User: The target is a DUF5625 family protein from an unclassified Methylobacterium, possibly just one domain of it.

Target sequence: MKRRTLPIYIVLLGALACANAPTNAAEFDSKEVPFQAGIKSSQAEFILDVWNKARHSFYINLYFNAGSRDDPDRNKDRDRVRKIAGHGGYNIITKRRIDNGLTIPVRLTIVRLNGKDDELILDKVYDDPIGDGFTERYYAKLIVRYSLEPGIYKARIEALKDLPSLQTVPVQFDVHVAYDRS

Starting minibinder: SKIVTFRKLDRFLKVAKKKLPELYEMLVSIKRINRGKGYVSEDAVLDAQEDVKAPLSLYFSFEQILKEED

Predicted starting complex, target first:
């Protein structure tokens, strides 16, 4: 389960707010919306307010049933969704993904909103988003990491193919700032 | 559910990098998608170890790291 506990935590101690905004930047730069990724032509979109120039990672997140690792219903659904999403692991010796699962083609459109004329920033088909890890609630497939200048954007995703096995999986279209320095 | 702070995860990442690079890469990906929180689920780390068939010594190392005070 993904919770929005991050936006709740505000550290305000006198004048601290004027000097620091890293938590606020993360909250302003992240969004997640439901998306029917397995139904051709279905679309989802969100508005993203970018405060600082940053590289953003765009994902589709494939959810499995909530529960503990002792719950056989959770474990069975996690195994099912893992086969669809791919494992996201990377073999450092072969330089290959261990398992990338189902090919889920999507179109991603990013437009900068200007109040009068929108500026097309990105309009591209991504025919095989790659597995990029998981949480206790979902498997993530990376669409792209893309740098955005400060501004207000509309990001839209479109499913390009009917995928019956994916139609039973809750999916969210997600973005957040990319941190690549592990 | 139980959590693993990034401080403890980074400790375990160092162990995994030496002992099982496949696990290390998977844990890096898990950390990356959770970076806004500053922690990951303990279940996700244990699921990762199961998925790569980590040896028992890695489970023990993880357990020892979890017992440390933050």
């Amino acid at each position: 389960m993904k919770r929005r506990t991050l936006p709740i935590y505000i550290v305000l101690l006198g004048a601290l707010a004027c000097a620091n905004a890293p938590t606020n930047a993360a909250e302003f730069d992240s969004k997640e919306v439901p998306f029917q990724a397995g139904i051709k032509s279905s679309q989802a979109e969100f508005i993203l307010d970018v405060w600082n120039k940053a590289r953003h990672s765009f994902y589709i997140n494939l959810y499995f049933n909530a529960g503990s690792r002792d719950d056989p219903d959770r474990n069975k659904d996690r195994d099912r969704v893992r086969k669809i999403a791919g494992h996201g692991g990377y073999n450092i010796i072969t330089k290959r993904r261990i398992d990338n699962g189902l090919t889920i083609p999507v179109r991603l459109t990013i437009v900068r909103l200007n109040g009068k004329d929108d500026e097309l920033i990105l309009d591209k088909v991504y025919d095989d988003p790659i597995g990029d890890g998981f949480t206790e609630r979902y498997y993530a497939k990376l669409i792209v990491r893309y740098s955005l200048e400060p501004g207000i954007y509309k990001a839209r995703i479109e499913a390009l193919k009917d995928l019956p096995s994916l139609q039973t999986v809750p999916v969210q279209f997600d973005v957040h700032v990319a941190y690549d320095r592990s | 559910s139980k959590i693993v702070t990034f401080r403890k995860l980074d400790r375990f990442l160092k162990v995994a990098k030496k002992k099982l690079p496949e696990l290390y890469e998977m844990l890096v990906s898990i950390k990356r998608i959770n970076r806004g929180k500053g922690y990951v689920s303990e279940d996700a780390v244990l699921d990762a170890q199961e998925d790569v068939k980590a040896p028992l010594s890695l489970y023990f190392s993880f357990e020892q790291i979890l017992k440390e005070e933050d």

Advisor: All structures and binding effects here are computational predictions, with no experimental measurements behind them.

User: Which direction does predicted binding move with L13K?

Advisor: Upward, in the prediction. L13, in the binder's first helix, has no steady target contact, whereas lysine hydrogen-bonds to the backbone of target S182. Elsewhere, binder E25 and K37 gain salt bridges to target R181 and E136, and binder V28 meets R181. A long side chain with a polar tip seems useful here. L13K enters the working design.

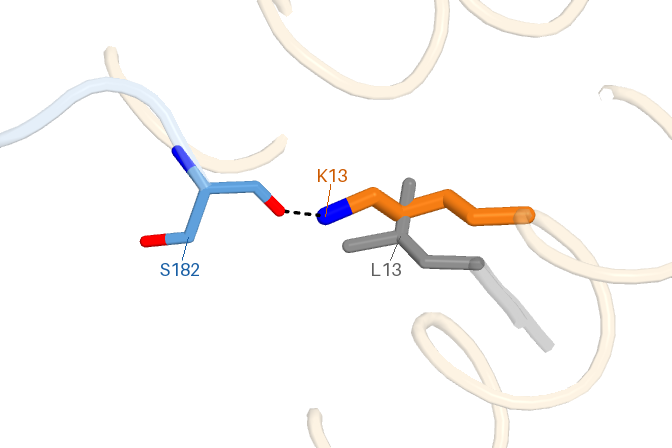
L13K beside target S182, with the old side chain gray, the new one orange and target residues blue. Throughout, dashed lines are the polar contacts of just the one model drawn; the text follows the consensus of the predictions, so the two can differ.

User: Is weaker binding predicted with I30L and Q49M together?

Advisor: No, better binding is predicted. Leucine, in the second helix, rests against target F134 as isoleucine does, while position 49, in the third, makes no lasting contact either way. The binder shifts: its I33, A44 and A48 gain contacts with target Y138, E136 and F134, respectively. The K13 hydrogen bond and E25 salt bridge disappear, as does binder M26's contact with target H87. Neither mutation can take sole credit, and both carry forward.

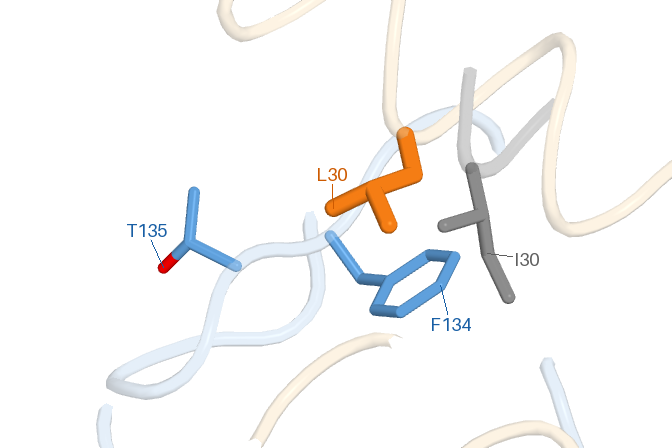
I30L with target F134 and T135.

User: Evaluate I33V against the working design.

Advisor: It probably underperforms by a wide margin. I33, in the binder's second helix, nestles among target Y59, G133, F134, Y138 and H176. Valine, one carbon smaller, retains only G133, so it likely underfills this aromatic pocket. The binder also moves, bringing its D51 near the like-charged target D79. I33 stays.

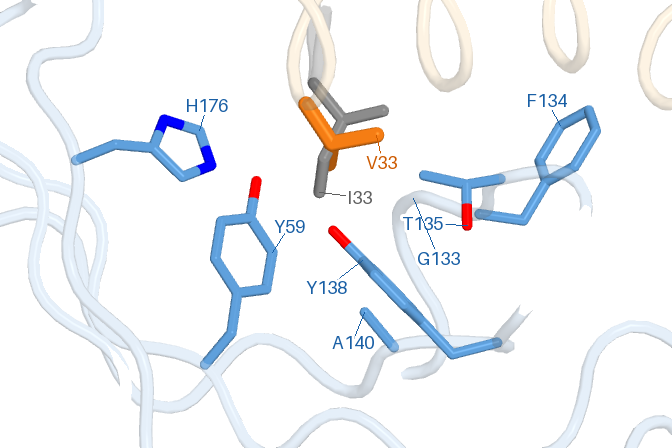
I33V among target Y59, G133, F134, Y138 and H176.

User: Is L30M expected to make this a weaker binder?

Advisor: Yes, it is predicted to be weaker. Methionine still lies against target F134, but the pose changes. Binder I33 trades target Y138 for A140, and binder A44 loses target E136, although binder M26 and R35 reach target H87 and Y179. The more flexible chain may seat the helix less well, so leucine remains.

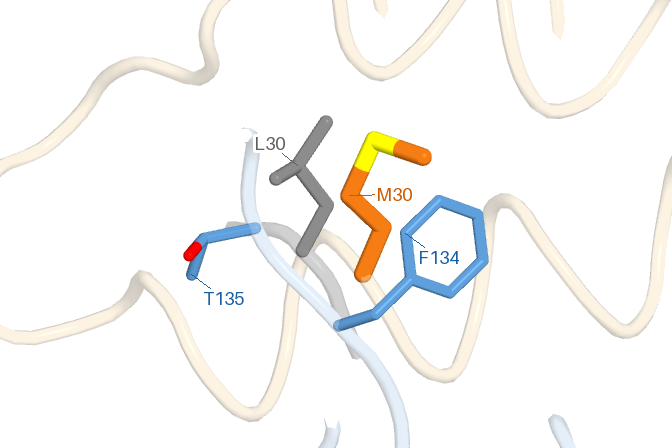
L30M next to target F134 and T135.

User: Is L30S a help, a hindrance, or neither?

Advisor: A major hindrance, as modelled. Leucine covers part of target F134, but with serine no reliable binding arrangement emerges, so there are no new contacts to interpret. A small polar side chain presumably cannot replace that hydrophobic surface. The working design is unchanged.

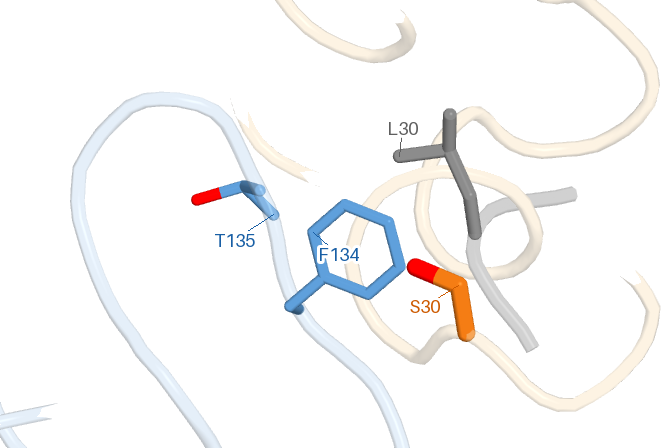
L30S near target F134 and T135, with the variant overlaid on the earlier design's pose.

User: Verdict on S29A?

Advisor: Detrimental, according to the prediction. S29, in the binder's second helix, only grazes target D132, G133 and F134. Alanine brushes G133 alone, the binder repositions, and its I33 loses contact with G133. The serine hydroxyl may help settle the helix against this strand, despite its light touch. S29 stays.

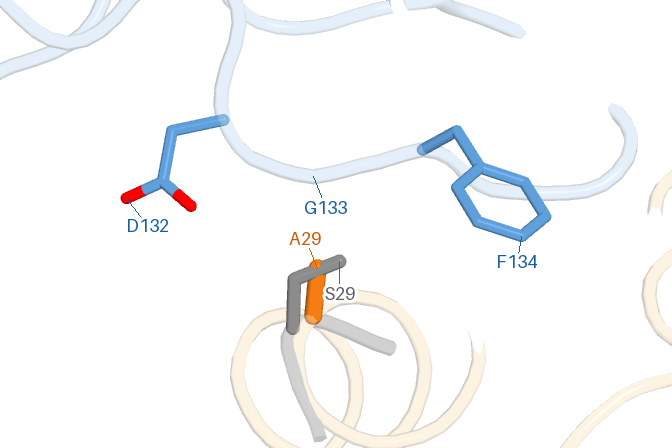
S29A beside target D132, G133 and F134.

User: Which way does modelled binding move with S41Y plus D47P?

Advisor: Sharply downward, in the prediction. S41, on a binder strand, touches target E136, and D47, in the third helix, forms salt bridges with target R69, R74 and R78. The variant has no dependable pose. Proline removes the charge and tends to break helices, while tyrosine adds bulk, but their effects cannot be separated. Neither is kept.

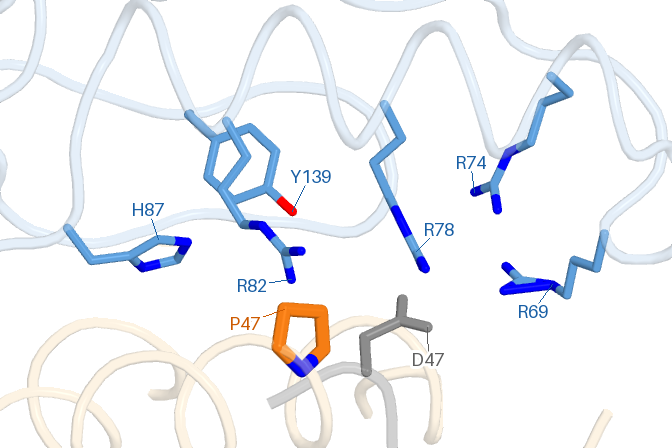
D47P with target R69, R74, R78 and R82.

User: Would one expect R35M to bind less well than the working design?

Advisor: No, comparable binding is expected. R35, in the binder's second helix, just skims target F28 and A178. Methionine settles against target Y179, but the binder shifts and its D51 approaches the negative target D79. These changes may offset each other. The working design retains arginine.

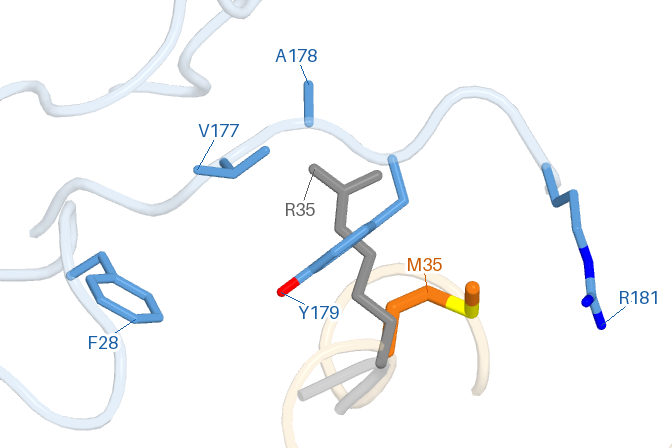
R35M near target F28, A178 and Y179.

User: How does R35Y compare with the working design?

Advisor: It probably outperforms it. Tyrosine replaces arginine's faint contacts with packing against target Y179, and in the adjusted pose binder K13 recovers its hydrogen bond to the target S182 backbone. Methionine also reaches Y179 without a net benefit, so the broad, rigid ring or the pose it encourages may be what matters. R35Y joins the working design.

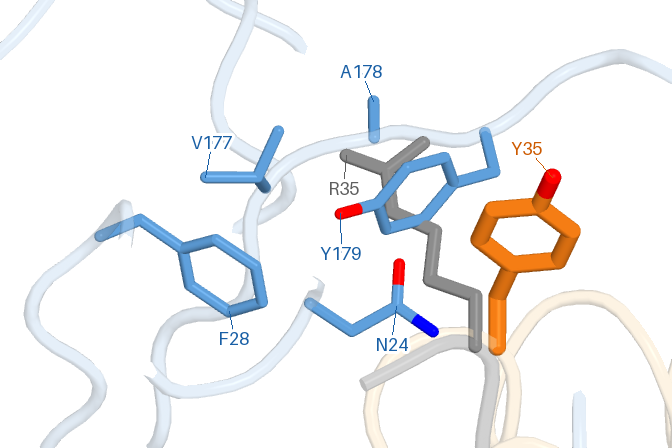
R35Y with target F28, A178 and Y179.

User: Is S29G predicted to weaken binding?

Advisor: Yes, the computed binding is weaker. Like serine, glycine only brushes target D132, G133 and F134. Binder R32 even gains a hydrogen bond to the D132 backbone, and binder I33 reaches target A140, so the contacts do not explain the decline. Glycine can destabilize a helix, but alanine also fares worse, suggesting that the missing hydroxyl matters. Serine is retained.

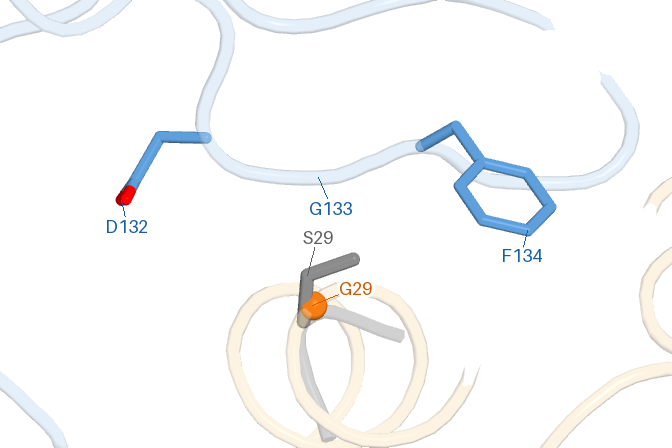
S29G alongside target D132, G133 and F134.

User: With Y35 in place, is I33V a help, a hindrance, or neither?

Advisor: A predicted hindrance. Valine holds on to target G133 and Y138 but gives up isoleucine's contacts with Y59 and F134. Binder K31 gains a hydrogen bond to target Y179, while binder D51 loses one to target Y139. The penalty is milder than before, yet valine again seems too short for the pocket. I33 stays.

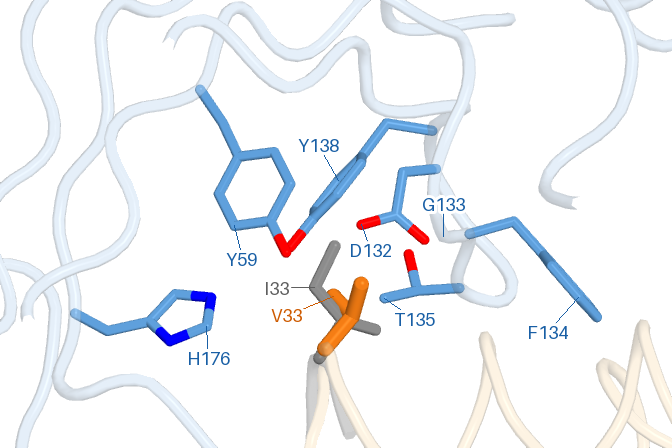
I33V with target Y59, G133, F134 and Y138.

User: Verdict on D43E?

Advisor: Strongly detrimental, as modelled. D43, in the binder's third helix, lies against target R69. Glutamate preserves that contact and adds a salt bridge to target R74. Nearby, binder A44 swaps target E136 for F134, and binder D47 presses against R69. The contacts do not readily explain so large a drop, though the longer chain may disturb the local fit. Aspartate remains.

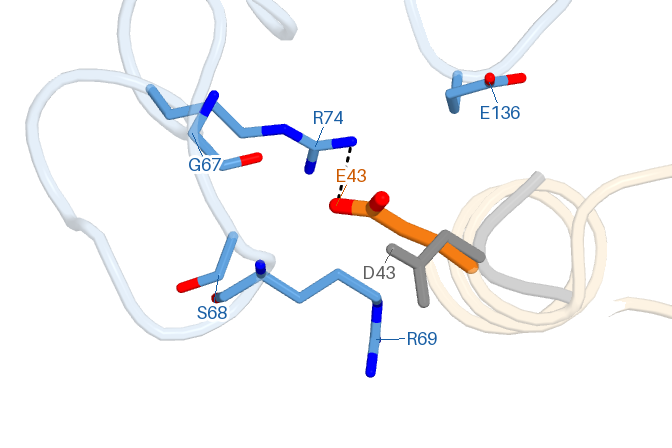
D43E near target R69, R74 and E136.

User: Which direction does computed binding move with L30I and I33V combined?

Advisor: Downward, the prediction says. Position 30 keeps its contact with target F134. V33 loses target Y59 and F134, but touches A140 and hydrogen-bonds through its backbone to target H176. Despite further new hydrogen bonds from binder K31 and R32, binder A48 and D51 lose their respective contacts with target F134 and Y139. I33V alone is already unfavorable, so the role of L30I is unclear. Neither carries forward.

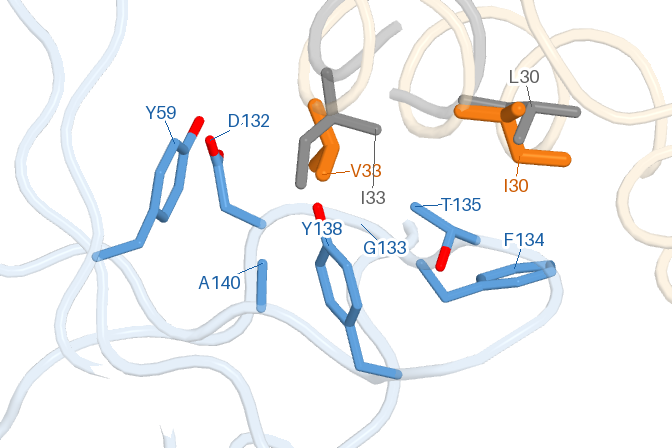
I33V and L30I with target Y59, G133, F134, Y138 and A140.

User: Would one expect poorer binding with K19E and E50D?

Advisor: No, similar binding is expected. Position 19, in the binder's first helix, has no persistent target contact with either charge. At position 50, in the third helix, aspartate maintains glutamate's salt bridge to target R69, suggesting that either acid can serve. The working design stays as it is.

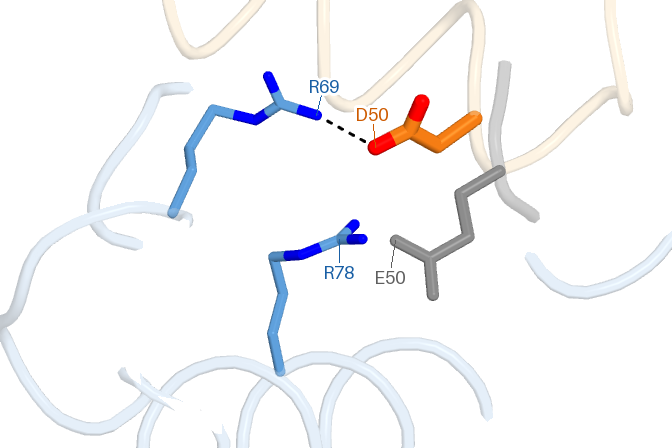
E50D beside target R69 and R78.

User: Evaluate R32L against the working design.

Advisor: It probably falls far short. R32, in the binder's second helix, forms a salt bridge with target D132, although it also sits near the positive target R145. Leucine cannot make that bridge and instead meets target Y179 in a shifted pose, where binder K13 loses its hydrogen bond to target S182. The charge pair likely helps position the helix. R32 is kept.

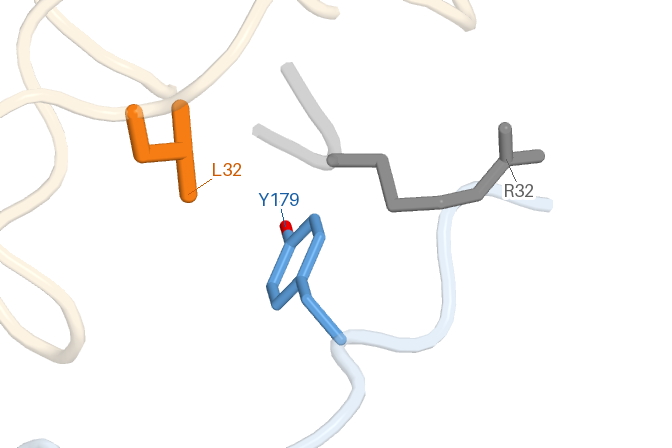
R32L near target Y179, with the old binder overlaid on the new pose.

User: Is E68Q predicted to make this a weaker binder?

Advisor: Not weaker, just about equivalent in the prediction. Position 68 lies in a loop near the binder's end, where neither glutamate nor glutamine steadily touches the target. That probably explains why removing the charge matters little. E68 stays.

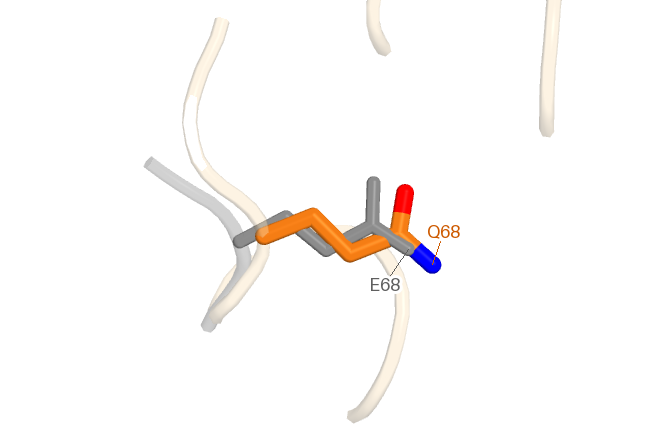
E68Q, with no target residue close enough to be drawn.

User: Which design is best overall, and what does this target want?

Advisor: The best carries L13K, I30L, R35Y and Q49M. It is predicted to bind far better than the starting design, with a confidently modelled interface.

Final sequence: SKIVTFRKLDRFKKVAKKKLPELYEMLVSLKRINYGKGYVSEDAVLDAMEDVKAPLSLYFSFEQILKEED

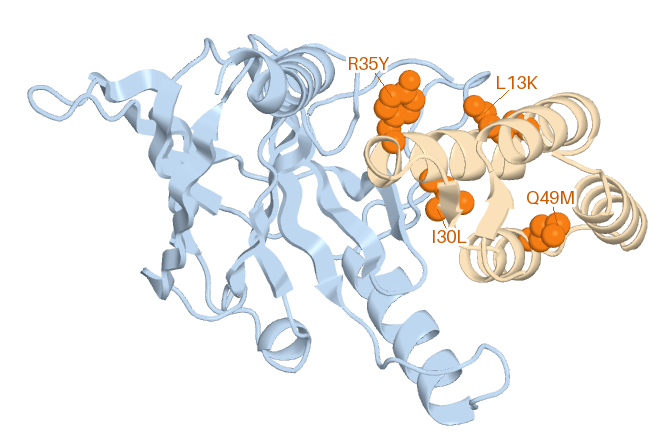
The whole final complex, with the target pale blue, the binder pale orange and side chains that differ from the start as orange spheres.

The predictions favor hydrophobic packing around target F134, supplied by binder M26, L30, I33 and A48. Leucine suits position 30 better than methionine and far better than serine. Isoleucine at 33 reaches target Y59, F134 and Y138 together, which valine never does. Around this patch, they favor binder Y35 against target Y179, K13 reaching the target S182 backbone, R32 paired with target D132, and serine at 29.

They also favor an acidic face on the binder's third helix, opposite the target's arginines. Binder D47 pairs with target R69, R74 and R78, binder D51 with R78 and R82, and an acid at 50 with R69. Binder position 43 prefers the shorter aspartate, even though glutamate adds a salt bridge.

The changes to avoid, on these predictions, are shrinking binder I33, making 30 small and polar, removing the hydroxyl at 29, replacing R32 with leucine, lengthening D43, and combining S41Y with D47P. Binder positions 19 and 68, which make no steady target contact, appear more forgiving.